Student: The target is dephospho-CoA kinase from Bacillaceae: MLLGLNPDEVRLADHSPGWKTEFQKVRKNLLENTNIPDSHIAHIGSTAITGIPAKPVIDVMAAVEDLAAIDKQLIAGLRAAGFLQLKVKRPGEMVFARFADEDYKIKTHFLHLVEYEGVLWKNLLFFRDYLNDNEDARKEYVQLKLDYIKNISTGIKAYTEYKESFVNRITELRGTEEK

The starting design is a 71-residue minibinder: MTLEEYFYRLFNIPEDVERILSMDEDAAREEFYEAVERNGGEYQGPEEYREYGLEIQFLLFLRFLRRYRSQ

Here is the predicted structure of the unmutated complex.
Amino acid sequence: MLLGLNPDEVRLADHSPGWKTEFQKVRKNLLENTNIPDSHIAHIGSTAITGIPAKPVIDVMAAVEDLAAIDKQLIAGLRAAGFLQLKVKRPGEMVFARFADEDYKIKTHFLHLVEYEGVLWKNLLFFRDYLNDNEDARKEYVQLKLDYIKNISTGIKAYTEYKESFVNRITELRGTEEK
Amino acid sequence: MTLEEYFYRLFNIPEDVERILSMDEDAAREEFYEAVERNGGEYQGPEEYREYGLEIQFLLFLRFLRRYRSQ
Repeated sequence: MLLGLNPDEVRLADHSPGWKTEFQKVRKNLLENTNIPDSHIAHIGSTAITGIPAKPVIDVMAAVEDLAAIDKQLIAGLRAAGFLQLKVKRPGEMVFARFADEDYKIKTHFLHLVEYEGVLWKNLLFFRDYLNDNEDARKEYVQLKLDYIKNISTGIKAYTEYKESFVNRITELRGTEEK
Repeated sequence: MTLEEYFYRLFNIPEDVERILSMDEDAAREEFYEAVERNGGEYQGPEEYREYGLEIQFLLFLRFLRRYRSQ
């Protein structure tokens, strides 16, 4: 199993059972190096969805009670676990990455640090779980990814935006289920 | 600007090379972070690294110094 994408590369790999194994290694590493509870660590994103192709980059979600109260000890623990903070400004989230190379160009993992039981925590788990439980949604998502690769292929940012309407539609279903 | 030019704005090279490389790494990290803050907190290096946080910048800085010393 080979992880990693070069900057701005969009490439899909066939689903690998090794992705779940890799997540378990990361989970153990986080438990050993931080005080984040096991209940606050999750495998998310396409590599956590059964049987579909995905970018060969593992998405991990971890949660804390308050992002505004993050201390140096947590940051150092994440660093000891191989996660280096990126300068990404997204509401409710701090993003870290692991790299395969000494130039920090080939990302192999992302860690999304969010607030426990917050909107993003709930949405990312719902997206994963819904797609794991809904074959038609999985097929639609796979076809959307393949169409992008076949017809547009303009980079990672454009890829993320291309699939955004699908992702938003699925996460909006969580709101209807909670009513 | 290049990574060299960015790092030259933050530190006195070559004067600081051996001093920084002989420091405790956590102390060197804090000194790098303080230098970036004194320079207005703005990243001024190559675009490919613009989205990287201070820790990655620091690690690239250490690598630059090691390569400089070995020339």

How does it sit?

Tutor: Every structure and binding outcome here is computed, not measured. On the binder's fourth helix, Ile56, Leu59 and Leu60 cover a patch formed by target Leu84, Phe99 and Tyr104. On either side, binder Glu55 and Arg63 form salt bridges with target Arg79 and Asp103. The preceding loop makes backbone hydrogen bonds to target Gln85 and Lys87.

Student: What comes of changing binder arginine 29 to glutamine and glutamate 51 to methionine?

Tutor: Arg29 rests against the similarly charged target Arg79, and Glu51 bonds backbone to backbone with target Lys87. The pair is a predicted loss. Gln29 only grazes Arg79, while Met51 keeps the backbone bond. Losing an acid near target lysines may matter, but neither change is isolated.

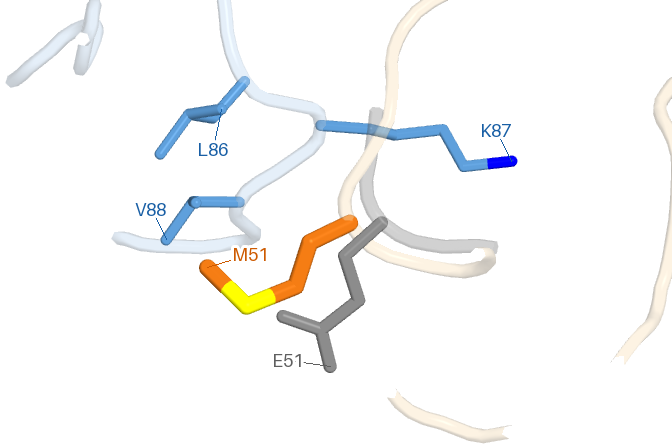
Glutamate 51 to methionine near target Leu86, Lys87 and Val88, with the old side chain gray, the new orange and target residues blue. In every panel, a dashed line is a polar contact in that particular model; only those that persist from model to model count as bonds in the text.

Student: And glutamate 30 to arginine with tyrosine 43 to arginine?

Tutor: Glu30 brushes target Lys72, and Tyr43 brushes target Lys87. This variant is far less likely to bind, by the model, and has no reliable pose. Repulsion between the arginines and those lysines is a plausible cause.

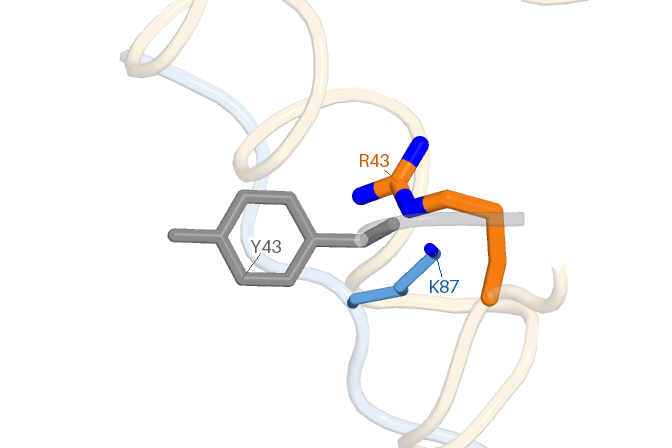
Tyrosine 43 to arginine near target Lys87, with the variant laid onto the earlier pose.

Student: What about arginine 29 to glutamate plus glycine 53 to arginine?

Tutor: Arg29 lies against target Arg79, and Gly53 bonds to the backbone of target Gln85. The predicted loss is large, and the binder cannot be placed with confidence. An arginine may crowd the close backbone approach that glycine allows, though either change could be responsible.

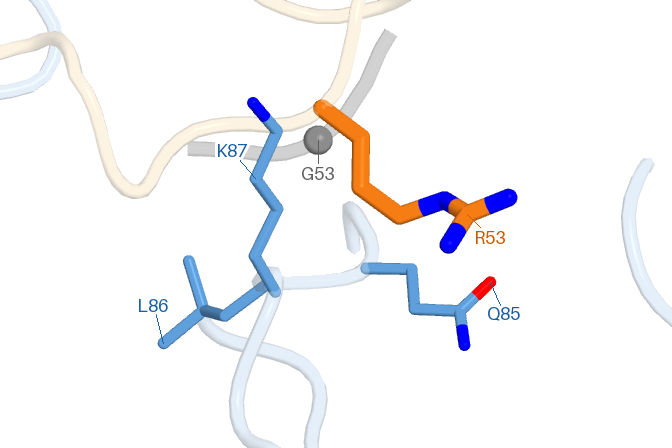
Glycine 53 to arginine beside target Gln85, Leu86 and Lys87.

Student: What does glutamate 51 to arginine do alone?

Tutor: Glu51 holds target Lys87 through its backbone. The change is expected to hurt. That bond survives, but Arg51 brings positive charge close to target Lys107. Together with the methionine variant, this suggests the position prefers an acid.

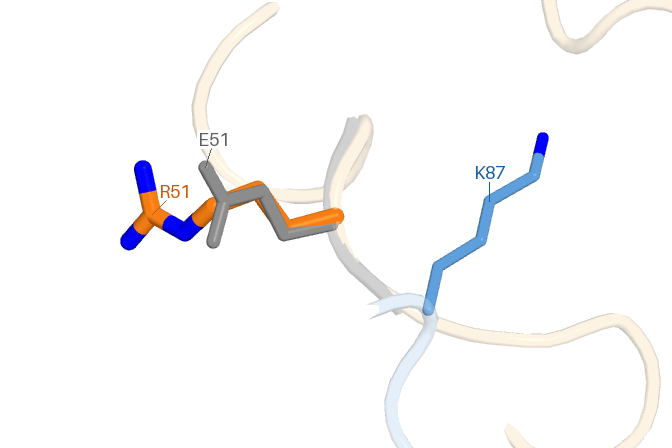
Glutamate 51 to arginine beside target Lys87.

Student: And tyrosine 49 to phenylalanine?

Tutor: Tyr49 leans on target Lys105. Predicted binding is about the same, so the starting design remains the incumbent, the best so far. Phe49 has no lasting contact, and binder Glu48 loses its salt bridge to Lys105, suggesting that this lysine contributes little.

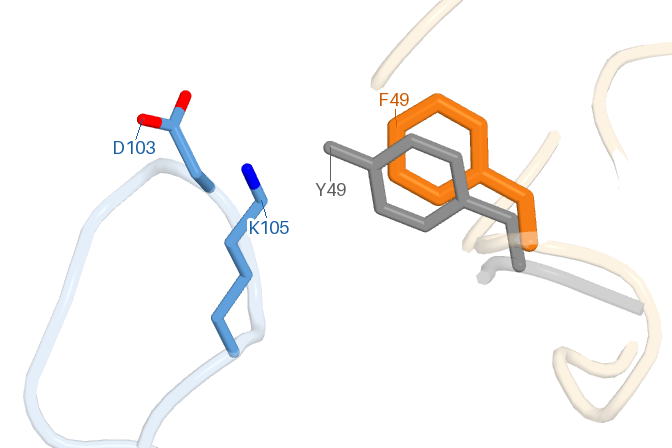
Tyrosine 49 to phenylalanine near target Asp103 and Lys105.

Student: How does glutamate 55 to tyrosine fare?

Tutor: Glu55 lies against target Arg79 and pairs with its charge. The model makes this variant less likely to bind. Tyr55 touches target Arg79 and Leu84 but cannot form the salt bridge. Binder Arg29 also slips off Arg79, and Glu48 loses its bridge. The ring apparently cannot replace the charge pairing.

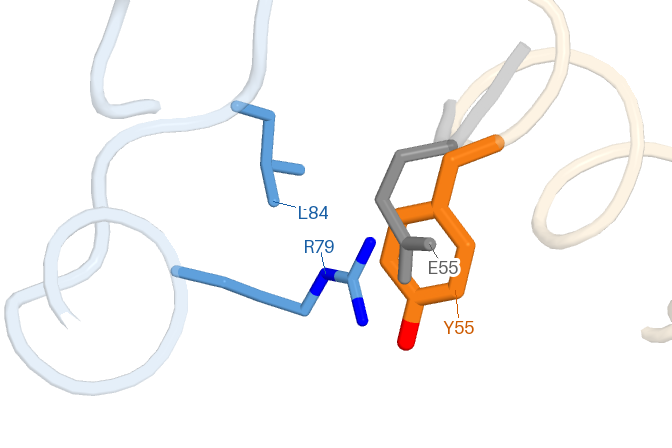
Glutamate 55 to tyrosine beside target Arg79 and Leu84.

Student: What about glutamate 48 to serine?

Tutor: Glu48 bridges to target Lys105. The prediction hardly moves, and the incumbent stays. Ser48 only skims that lysine, while binder Tyr49 gains a hydrogen bond to the backbone of target Asp103. Again, the bridge looks dispensable.

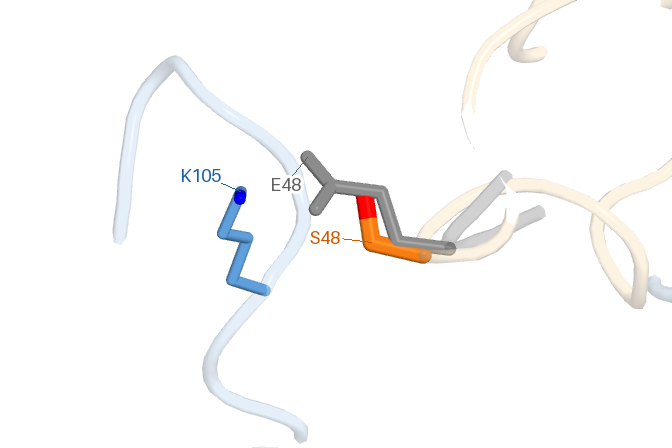
Glutamate 48 to serine near target Lys105.

Student: And glycine 41 to alanine with leucine 60 to tryptophan?

Tutor: Gly41 has no regular contact, and Leu60 sits on target Tyr104. Together they are expected to hurt. Ala41 grazes target Lys87, while Trp60 keeps Tyr104 and bonds to the backbone of target Asp103. However, binder Tyr52 and Arg63 lose their packing against those residues. The bulky ring may displace its neighbours, or alanine may strain the loop.

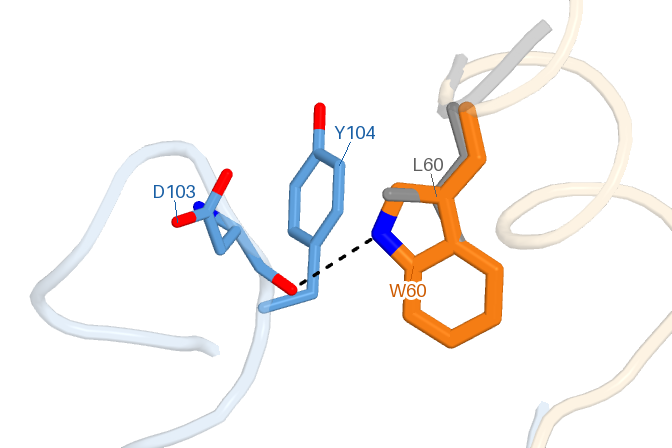
Leucine 60 to tryptophan beside target Asp103 and Tyr104.

Student: What follows from glutamate 55 to proline and leucine 60 to phenylalanine?

Tutor: Glu55 pairs with target Arg79, and Leu60 contacts target Tyr104. This is a large predicted loss, with no trustworthy pose. Proline removes the charge and may distort the helix, while phenylalanine may crowd the patch. Their effects cannot be separated.

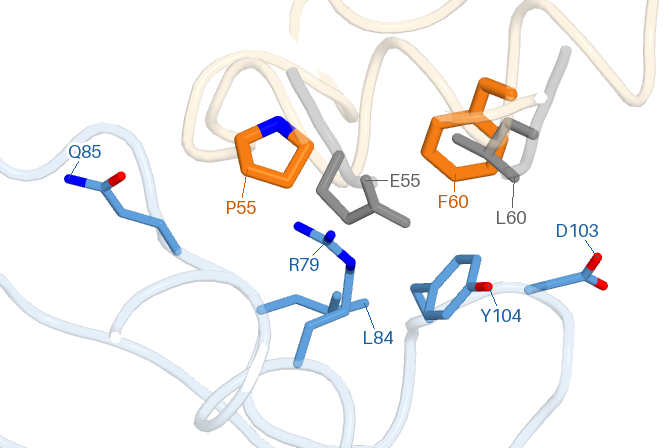
Leucine 60 to phenylalanine and glutamate 55 to proline near target Arg79, Leu84 and Tyr104.

Student: And arginine 63 to asparagine?

Tutor: Arg63 bonds to the backbone of target Glu102 and both touches and bridges to target Asp103. The modelled outcome is neutral, so the change is not kept. Asn63 preserves the backbone bond, and binder Arg67 takes over the salt bridge, which probably compensates.

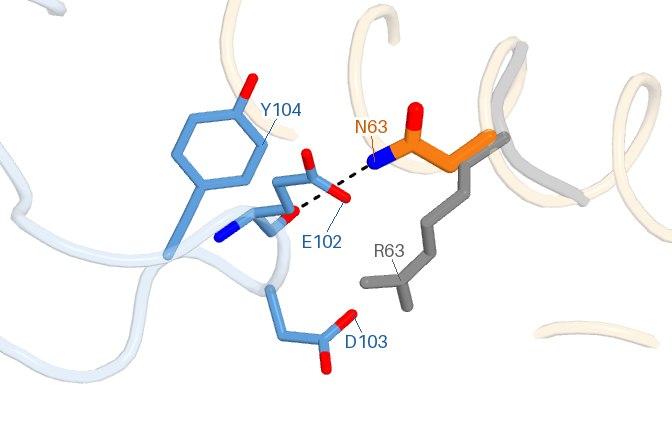
Arginine 63 to asparagine beside target Glu102, Asp103 and Tyr104.

Student: What about glutamine 44 to glutamate?

Tutor: Gln44 sits in the loop without a stable target contact. The change is a predicted gain, and this variant becomes the incumbent. Glu44 and binder Glu42 both form salt bridges with target Lys87, and the backbone of binder Tyr43 bonds to it, although Glu48's bridge goes. Added negative charge seems to draw the loop toward that lysine.

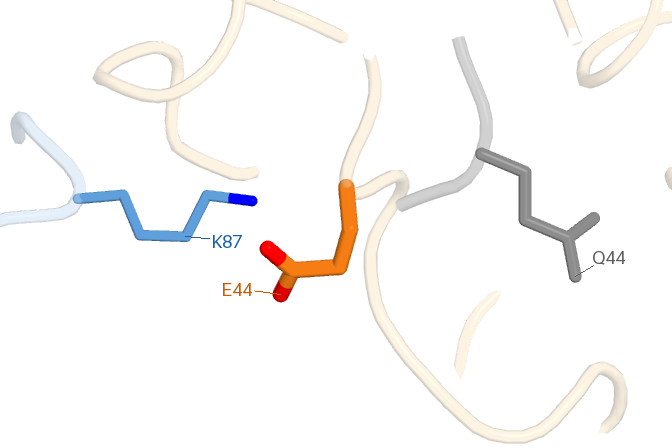
Glutamine 44 to glutamate near target Lys87, with the old binder laid onto the new pose.

Student: From there, what about tyrosine 43 to lysine and arginine 63 to proline?

Tutor: Tyr43's backbone bonds to target Lys87, and Arg63 holds target Glu102 and Asp103. By the model, binding becomes less likely. Neither new residue keeps a contact, and binder Glu42 loses its bridge, though Gly53 gains a backbone bond to target Gln85. Lysine may repel Lys87, and proline may disrupt the helix.

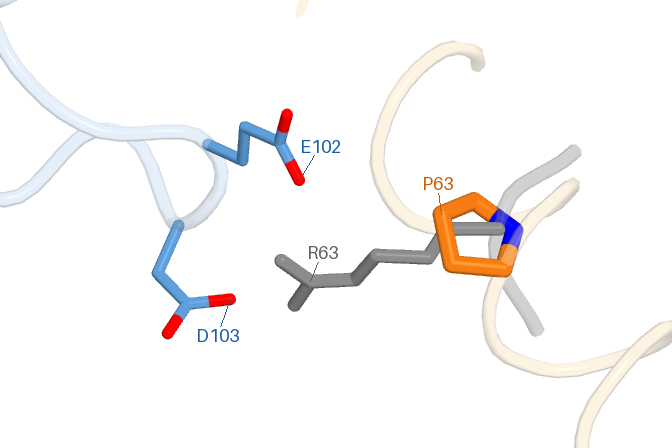
Arginine 63 to proline near target Glu102 and Asp103.

Student: And tyrosine 43 to glutamine alone?

Tutor: Tyr43 again starts with its backbone bond to target Lys87. Replacing it is expected to hurt. Gln43 loses contact, and binder Glu42 trades its salt bridge with Lys87 for a backbone hydrogen bond. Since even an uncharged replacement costs something, the ring may help shape the loop.

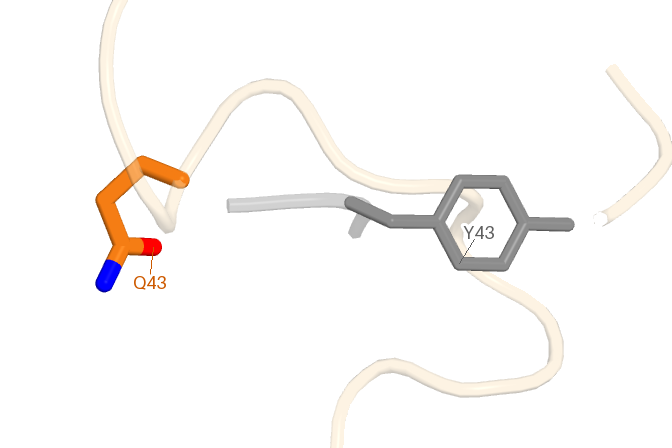
Tyrosine 43 to glutamine, with the old binder laid onto the new pose.

Student: How do tyrosine 6 to tryptophan and glutamine 57 to leucine fare?

Tutor: Tyr6, in the first helix, has no persistent contact, and Gln57 just reaches target Lys87. The variant is more likely to bind, by the model, so both changes carry forward. Neither new residue holds the target. Binder Glu48 and Gly53 regain their links to target Lys105 and Gln85, while Tyr43 and Tyr52 lose hydrogen bonds to target Lys87 and Asp103. These exchanges don't clearly explain the gain, and neither change can take sole credit.

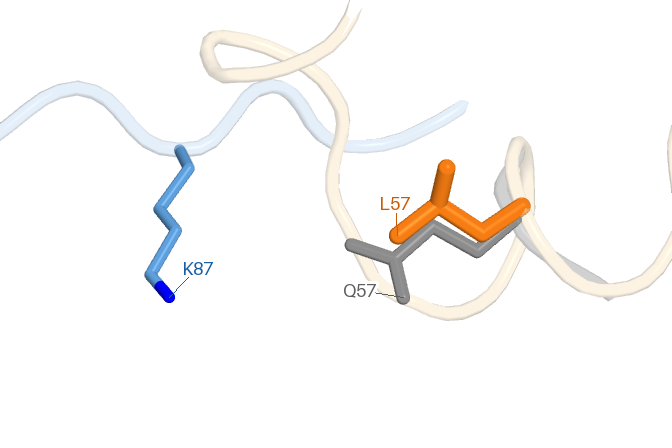
Glutamine 57 to leucine near target Lys87.

Student: What does proline 46 to glutamate do?

Tutor: Pro46 is a loop residue with no consistent target contact. The change is expected to help and joins the incumbent. Glu46 has no steady partner either, but binder Glu42 settles against target Lys87, and Tyr43 and Tyr52 recover those hydrogen bonds. The effect looks indirect, perhaps through a more flexible or more negative loop.

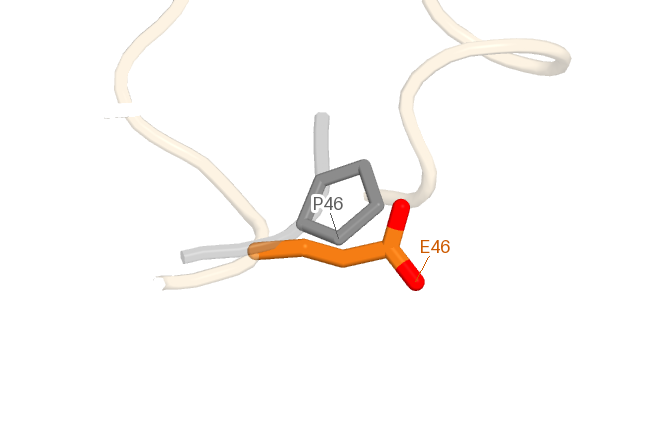
Proline 46 to glutamate in the binder.

Student: And valine 36 to alanine?

Tutor: Val36, in the third helix, makes no sustained contact. Predicted binding is essentially unchanged, so valine stays. Ala36 also lacks a target partner, and a salt bridge gained between binder Glu42 and target Lys87 brings no evident benefit.

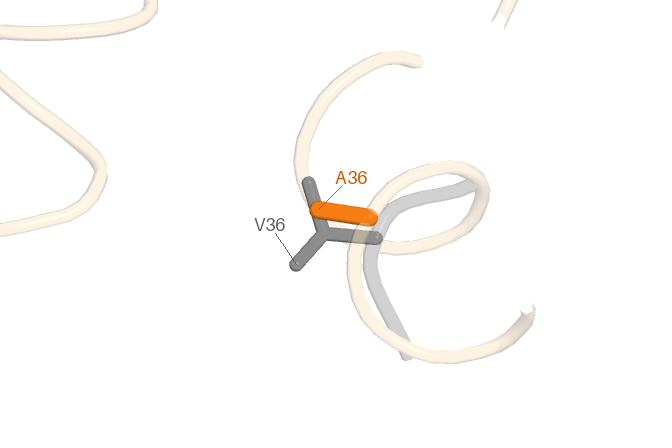
Valine 36 to alanine in the binder.

Student: What about isoleucine 56 to threonine?

Tutor: Ile56 nestles among target Leu84, Phe99 and Tyr104. The result is a large predicted loss. Thr56 still meets Leu84 and Tyr104 but no longer reaches Phe99. New contacts elsewhere, including binder Tyr52 against Phe99, do not make up for it. A smaller, polar side chain probably fills this hydrophobic site poorly.

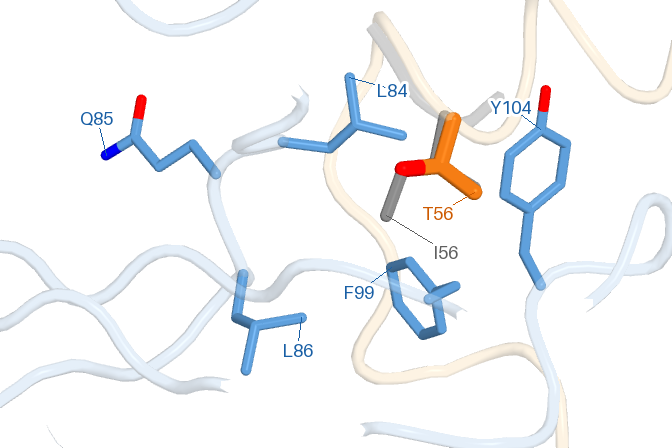
Isoleucine 56 to threonine among target Leu84, Phe99 and Tyr104.

Student: Which design comes out best overall?

Tutor: It combines glutamine 44 to glutamate, tyrosine 6 to tryptophan, glutamine 57 to leucine and proline 46 to glutamate. By the model, it is far more likely to bind than the start, and its interface is confidently predicted.

Its sequence is: MTLEEWFYRLFNIPEDVERILSMDEDAAREEFYEAVERNGGEYEGEEEYREYGLEILFLLFLRFLRRYRSQ

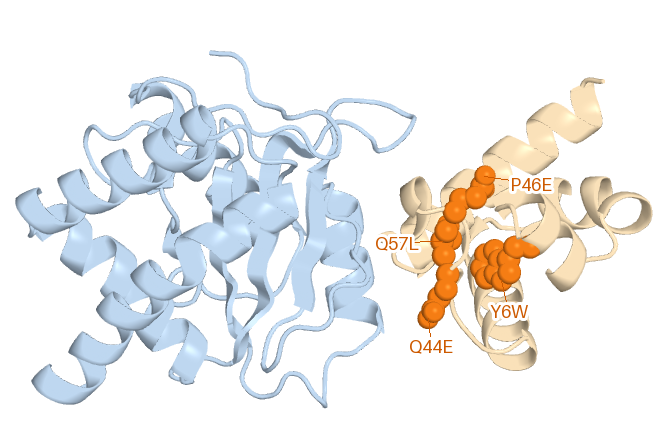
The whole final complex, with the target pale blue, the binder pale orange and side chains that differ from the start as orange spheres.

Student: So what does this target want from a binder?

Tutor: The predictions favor a hydrophobic centre, with binder Ile56 reaching target Leu84, Phe99 and Tyr104, and Leu59 and Leu60 alongside. Around it, they favor acids facing the target's positive residues: in the final design, binder Glu55 pairs with Arg79, Glu51 with Lys107 and Glu30 with Lys72.

They also favor an acidic loop that keeps Tyr43 and Gly53 and offers backbone bonds to target Lys87 and Gln85. Binder Glu44 and Glu46 are each predicted to help, although neither holds a steady contact in the final complex. Positions 48, 49 and 63 tolerate serine, phenylalanine and asparagine, respectively.

The clearest things to avoid are a small polar residue at 56, losing the acids at 51 or 55, and replacing Tyr43. Prolines in the fourth helix, aromatic rings at 60 and bulk at 53 also look unfavorable, though that evidence comes only from paired changes.